The starting design was a 68-residue minibinder against bacterial D,D-heptose 1,7-bisphosphate phosphatase. All structures and outcomes here were computed, and none was confirmed by experiment.

Target: MRPAVFLDRDGTLIELVHHLTDPADVALIPGAAGAVRRLRAAGFPVAVVTNQSVIGRGRLDAAGLARVHDEMNRQLAAEGAAIDALYFCPRVPTQKDPTVIEDPMRKPGPGMLLQAARELGLDLARSFMVGDTVSDMLAGRNAGTRTILVRTGYGAGFGHDRDCFDHDAADLAEAARTILNGREPCAS

Starting binder: MRLQVIVIEVDLSDLETQAERIERLRERYEELRRRIEEVRRDPEVRRVLWGAYDRGDPSTLVAVIRYR

The predicted pose of the binder on its target:
Amino acid sequence: MRPAVFLDRDGTLIELVHHLTDPADVALIPGAAGAVRRLRAAGFPVAVVTNQSVIGRGRLDAAGLARVHDEMNRQLAAEGAAIDALYFCPRVPTQKDPTVIEDPMRKPGPGMLLQAARELGLDLARSFMVGDTVSDMLAGRNAGTRTILVRTGYGAGFGHDRDCFDHDAADLAEAARTILNGREPCAS
Amino acid sequence: MRLQVIVIEVDLSDLETQAERIERLRERYEELRRRIEEVRRDPEVRRVLWGAYDRGDPSTLVAVIRYR
């Protein structure tokens, strides 16, 4: 089983847009494509795991989400990058307490990471979850990954207390450098 | 075990630039940080988890305080 890198979408891979439903609003964060490319070249599968409550709220359907992701993938490909898989959860949350898992498949639940590990043959204990929110950090912890908070998106104002993440980074490019300096490529 | 949850809602939807969003987040984080400092003075507090928690619309900063 291989170590992987799991990414949140919004505020980590693409610029944070409130209620993103239009492919025209998709913009990669600078350096993100290069980071994905370097991680994959080092032997890390890269999987996106994203909560998309806009679906459950009826503001976007699966076809619309696919068009958003087609544009994201086009921008990645234009910089020579690609992701290995994408998982999303359409559920609308009702809990204010981030430690409560309302649905295993919605972050902070680990379900999307566990599913990716089964489908792609991943070693979660050697894997990383990279994201900009408490939900991302707890989802990684609940799945047994290491965790890296990025200071893009919602992470920009995060305190320096390491209560729910192992490392932080200015952006995904720095997070990738941290991972690669640790030298945990696929070791079969 | 007793829990307290502090929630600060952050509406970023009316802001046009990332710089404006970062500044509003910084202000709201500073507010949460001050409340956490007060909470941490209580010796019964065992753990504080805090940061952004995306509940959709609007997003939130949250602290979960666990007591003895």

The binder's second strand lay along target Val134, Leu138 and Gly159, and the following loop reached toward target Lys96 and Arg57. Its helix rested against target Tyr154 and Phe158, while its first and third strands met the target's Lys96–Pro98 loop. Each variant was compared with its parent, the best design up to that point.

## Variant 1: Y53L

Binder loop residue Tyr53 lay against target Lys96, Asp97, Pro98 and Ser135. With Y53L, binding was predicted to be severely compromised. The variant could not be placed reliably, suggesting that the loop, as it then sat, depended on the ring's broad contact.

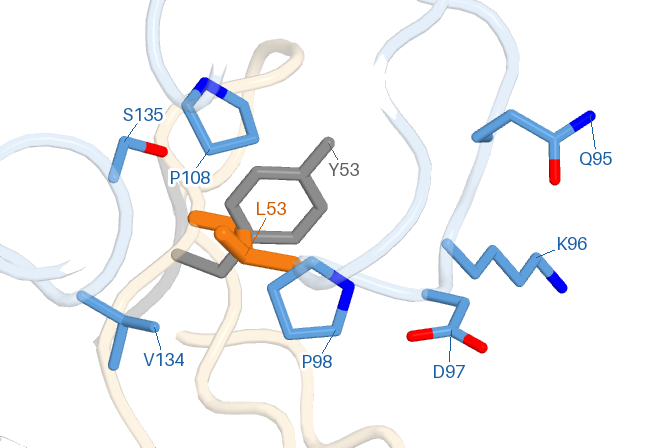
Y53L overlaid on the parent's pose near target Lys96, Pro98 and Ser135, with the old side chain gray, the new one orange and target residues blue. Throughout, dashed lines are the polar contacts of just the one model drawn; only those that persist from model to model count as bonds in the text.

## Variant 2: I22M+G51V

Binder Ile22, in the helix, had no consistent target contact, and Gly51, in the second strand, grazed target Val134 and Phe158. The edits made the binder a looser predicted partner, with an uncertain pose. Valine may have crowded the strand against the target, though neither edit was isolated here.

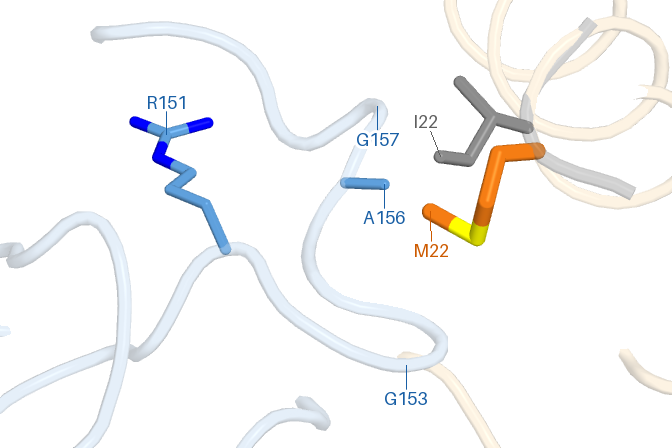
I22M overlaid on the parent's pose near target Arg151, Gly153 and Gly157.

## Variant 3: A52S

Binder Ala52, in the second strand, shared a backbone hydrogen bond with target Val134 and touched target Tyr154. A52S weakened predicted affinity and left no dependable pose. A hydroxyl probably suited these largely nonpolar neighbours poorly.

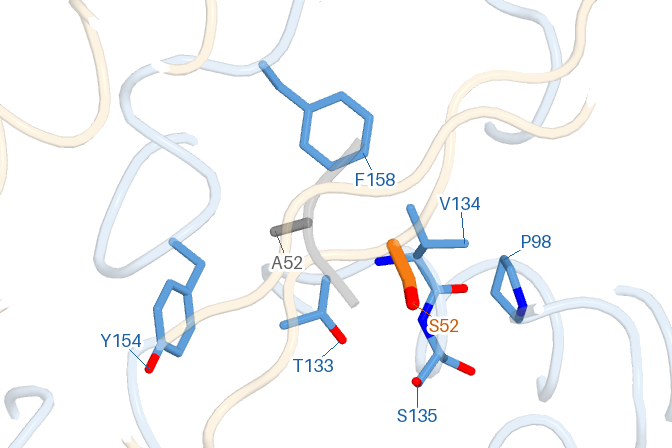
A52S overlaid on the parent's pose near target Val134, Tyr154 and Phe158.

## Variant 4: R47E

Binder Arg47, in the second strand, sat near target Arg141, also positively charged. With R47E, the modelled binder held the target more firmly. Glu47 formed a salt bridge with target Arg141 and touched target Cys164, so turning repulsion into attraction was the likely benefit. R47E was carried forward.

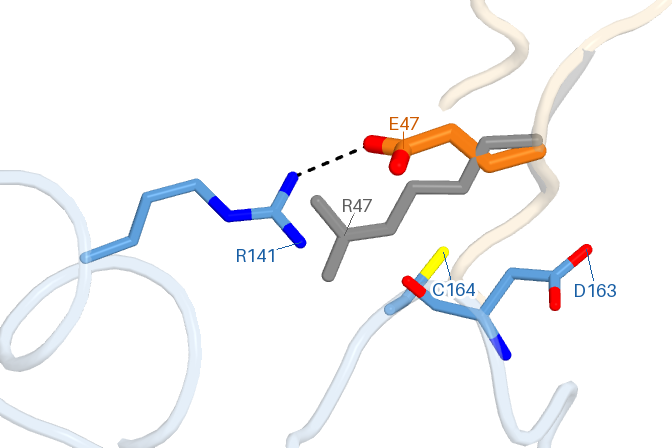
R47E near target Arg141, Asp163 and Cys164, with the parent overlaid on the new pose.

## Variant 5: G56L+P58L

In the binder's loop, Gly56 brushed target His19, Ser53 and Arg106, while Pro58 rested on target Tyr154. This variant was expected to bind far less tightly than the parent, and its placement was unresolved. Leucine in a polar pocket, the loss of proline's rigidity, or both could have been responsible.

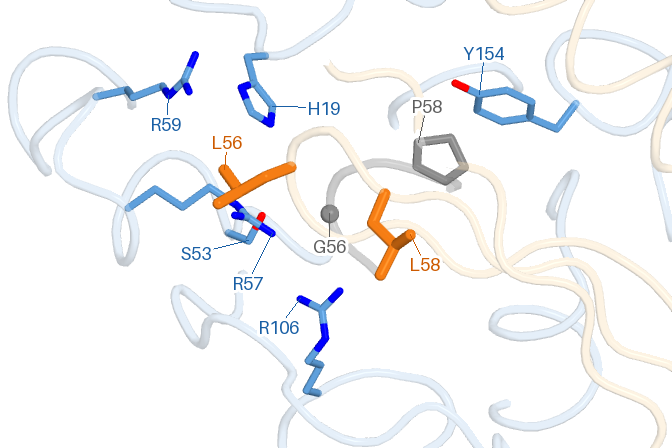
G56L+P58L overlaid on the parent's pose near target Ser53, Arg106 and Tyr154.

## Variant 6: V62H

Binder Val62, in the third strand, nestled against target Pro98 and Val134. Predicted binding was greatly compromised by V62H. No trustworthy pose emerged; the larger, polar histidine probably fitted this small hydrophobic patch badly.

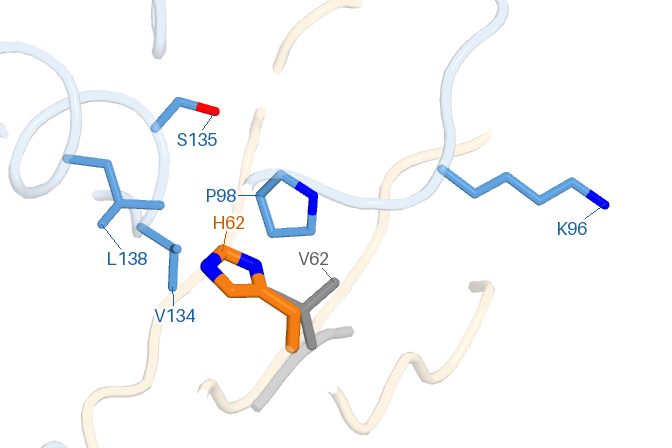
V62H overlaid on the parent's pose near target Pro98 and Val134.

## Variant 7: A52V

Binder Ala52 still touched target Tyr154 and bonded to the backbone of target Val134. A52V gave the target a tighter predicted partner. Val52 kept both contacts and also reached target Phe158, apparently filling nonpolar space that suited a hydrocarbon better than serine's hydroxyl. A52V was carried forward.

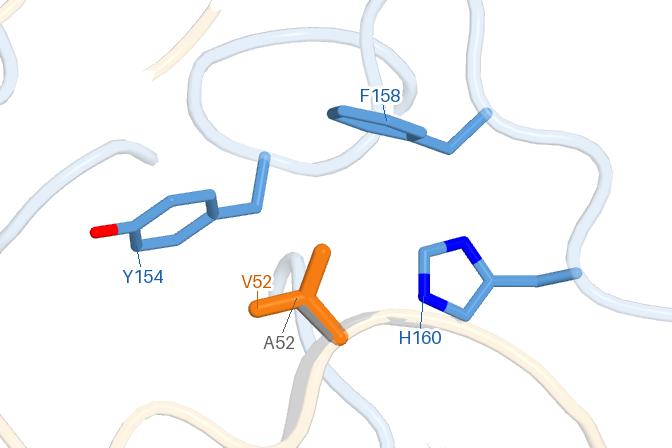
A52V beside target Tyr154, Phe158 and His160.

## Variant 8: R21I+R55S+G56D

Binder helix residue Arg21 hydrogen-bonded to target His18. In the binder's loop, Arg55 contacted target Arg57, Pro93, Gln95 and Lys96, and Gly56 skimmed target Arg57. Together, the edits greatly improved predicted affinity.

Binder Ile21 stayed against target His18. Ser55 hydrogen-bonded to target Asp132 and the Asp10 backbone, and touched target Tyr154. Asp56 settled against target Asn51, Gln52 and Ser53, hydrogen-bonding to the serine and forming a salt bridge with target Arg106. This new polar network plausibly drove the gain, but no single edit could be credited. All three were carried forward.

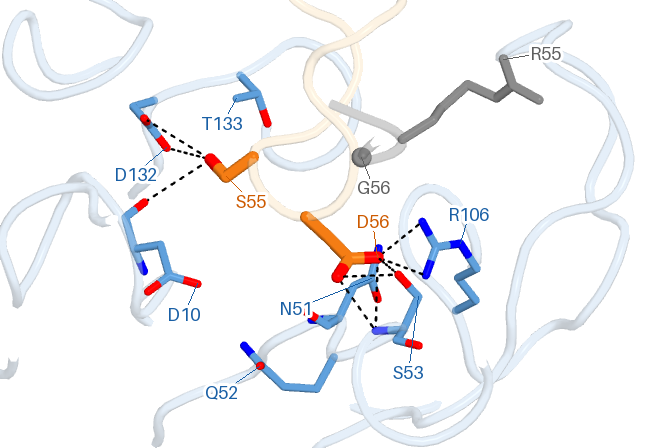
R55S+G56D near target Asp10, Ser53, Arg106 and Asp132, with the parent overlaid on the new pose.

## Variant 9: L49I

Binder Leu49, in the second strand, sat among target Val134, Met137, Leu138 and Cys164. With L49I, the modelled binder held the target about as firmly. Ile49 reached only target Leu138 and Cys164, which was apparently enough hydrophobic contact. The parent was kept.

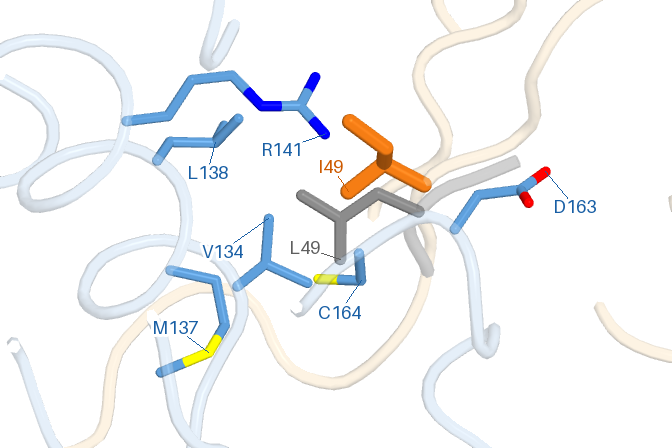
L49I among target Val134, Met137, Leu138 and Cys164.

## Variant 10: G51V

Binder Gly51 made only glancing contact with target Val134 and Gly159. Taken alone, G51V was predicted to make binding far less tight than the parent's. As with I22M+G51V, the pose was uncertain. The strand probably passed too close to the target to admit a branched side chain.

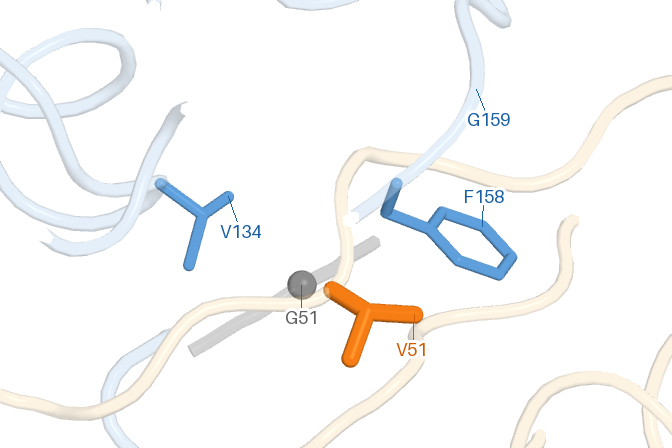
G51V near target Val134, Phe158 and Gly159.

## Variant 11: V5I

Binder Val5, in the first strand, touched target Asp97 and Pro98. V5I left predicted binding essentially untouched. Ile5 met target Pro98 and Thr99, seemingly an even trade along the same loop, and the edit was not kept.

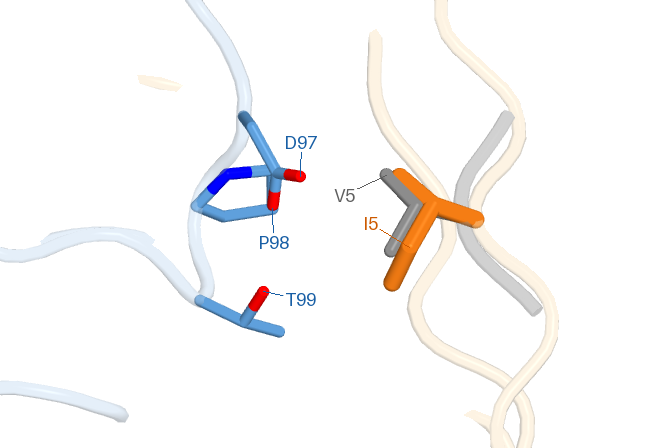
V5I beside target Asp97, Pro98 and Thr99.

## Variant 12: I21W+R26K

In the binder's helix, Ile21 leaned on target His18, and Arg26 just reached target Gly157 and Phe158. The pair produced a looser predicted partner. Trp21 still touched target His18, Lys26 had no lasting contact, and binder Gln18 and Ile22 lost interactions with target Tyr154. The bulky indole may have shifted the helix, but the edits were not separated.

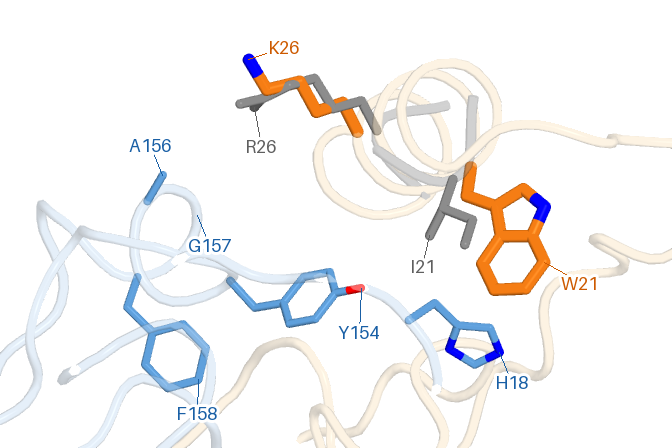
I21W+R26K near target His18, Tyr154 and Phe158.

## Variant 13: Q18E

Binder helix residue Gln18 touched target Leu16 and hydrogen-bonded to target Tyr154 and the His18 backbone. Q18E left computed affinity about as it was. The similarly shaped Glu18 preserved both bonds, suggesting that charge mattered little here. The parent was kept.

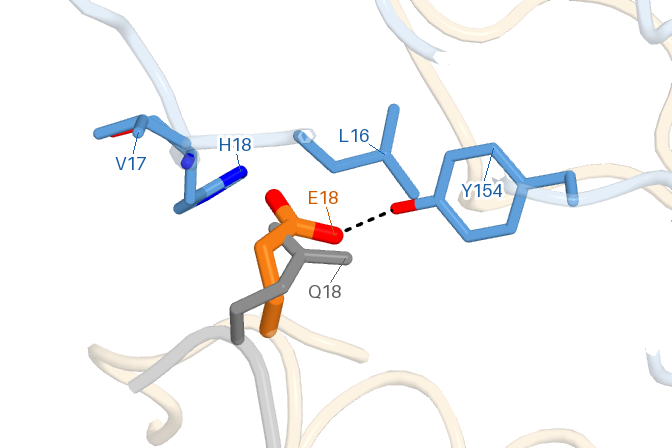
Q18E beside target Leu16, Val17, His18 and Tyr154.

## Variant 14: Q18M+V52F+S55Y

Binder Gln18 bonded to target His18 and Tyr154, Val52 lay against target Tyr154 and Phe158, and Ser55 bonded to target Asp10 and Asp132. With these edits, the modelled binder held the target less firmly.

Met18 lost the glutamine's hydrogen bonds, and Phe52 no longer touched target Tyr154. Tyr55 kept a bond to target Asp132 and gained one to the target's Tyr154 backbone, but released target Asp10. The salt bridge from binder Arg40 to target Asp161 also disappeared. Added bulk and lost polar contacts may both have contributed.

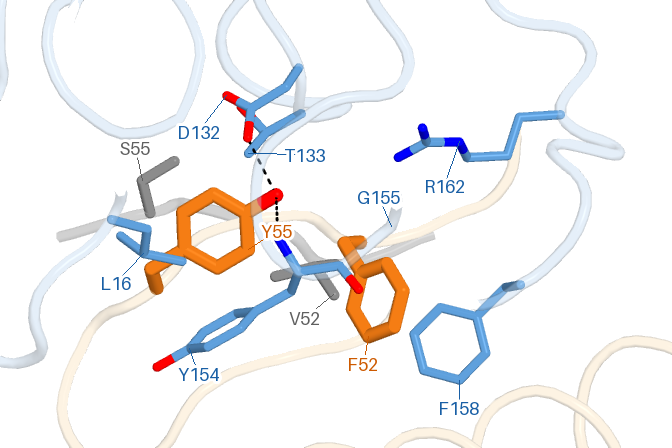
V52F+S55Y near target Asp132, Tyr154 and Phe158.

## Variant 15: Y29S+Y53L

Binder helix residue Tyr29 touched target Phe158 and bonded to the backbones of target Gly157 and Gly159. Binder Tyr53 now contacted target Lys96, Pro98, Pro108 and Ser135. This variant was expected to bind more tightly than the parent, and both edits were kept.

Ser29 still touched target Phe158, which binder Trp50 now reached too. Leu53 lay against target Lys96, Pro98 and Val134, its backbone bonding to target Thr133 and Ser135. Y53L alone had been very damaging in the starting design. The remodelled loop may have made the ring dispensable, or Y29S may have compensated.

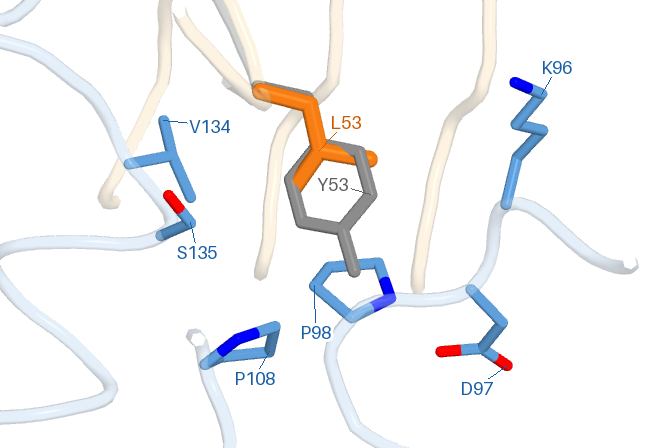
Y53L beside target Lys96, Pro98, Val134 and Ser135.

## The resulting design

Variant 15 was the best overall, with predicted binding far better than the start's. It carried R21I+Y29S+R47E+A52V+Y53L+R55S+G56D.

Final binder: MRLQVIVIEVDLSDLETQAEIIERLRERSEELRRRIEEVRRDPEVREVLWGVLDSDDPSTLVAVIRYR

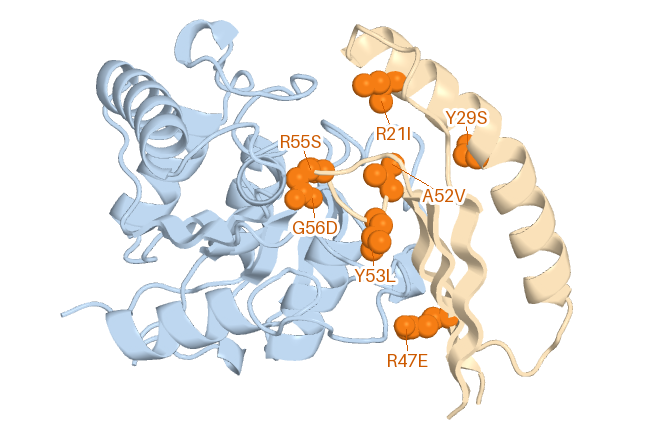
The final complex, with the target pale blue, the binder pale orange and side chains that differ from the start as orange spheres.

Along the binder's second strand, the predictions favored an acid at position 47 facing target Arg141, leucine or isoleucine at 49 against target Leu138, glycine at 51, and valine at 52 against target Tyr154 and Phe158. In the loop, they favored short polar side chains, introduced together with Ile21: serine at 55 for target Asp132 and aspartate at 56 for target Ser53 and Arg106. Binder position 62 suited valine against target Pro98 and Val134, while position 18 accepted glutamine or glutamate for hydrogen bonding.

The predictions disfavored a positive charge at binder position 47, valine at 51, and the polar replacements tried at 52 and 62. Combinations placing leucines at 56 and 58, aromatic rings at 52 and 55, or tryptophan at 21 also fared worse. Leucine at 53 was favored only in the later design alongside Ser29, so that choice depended on the surrounding interface.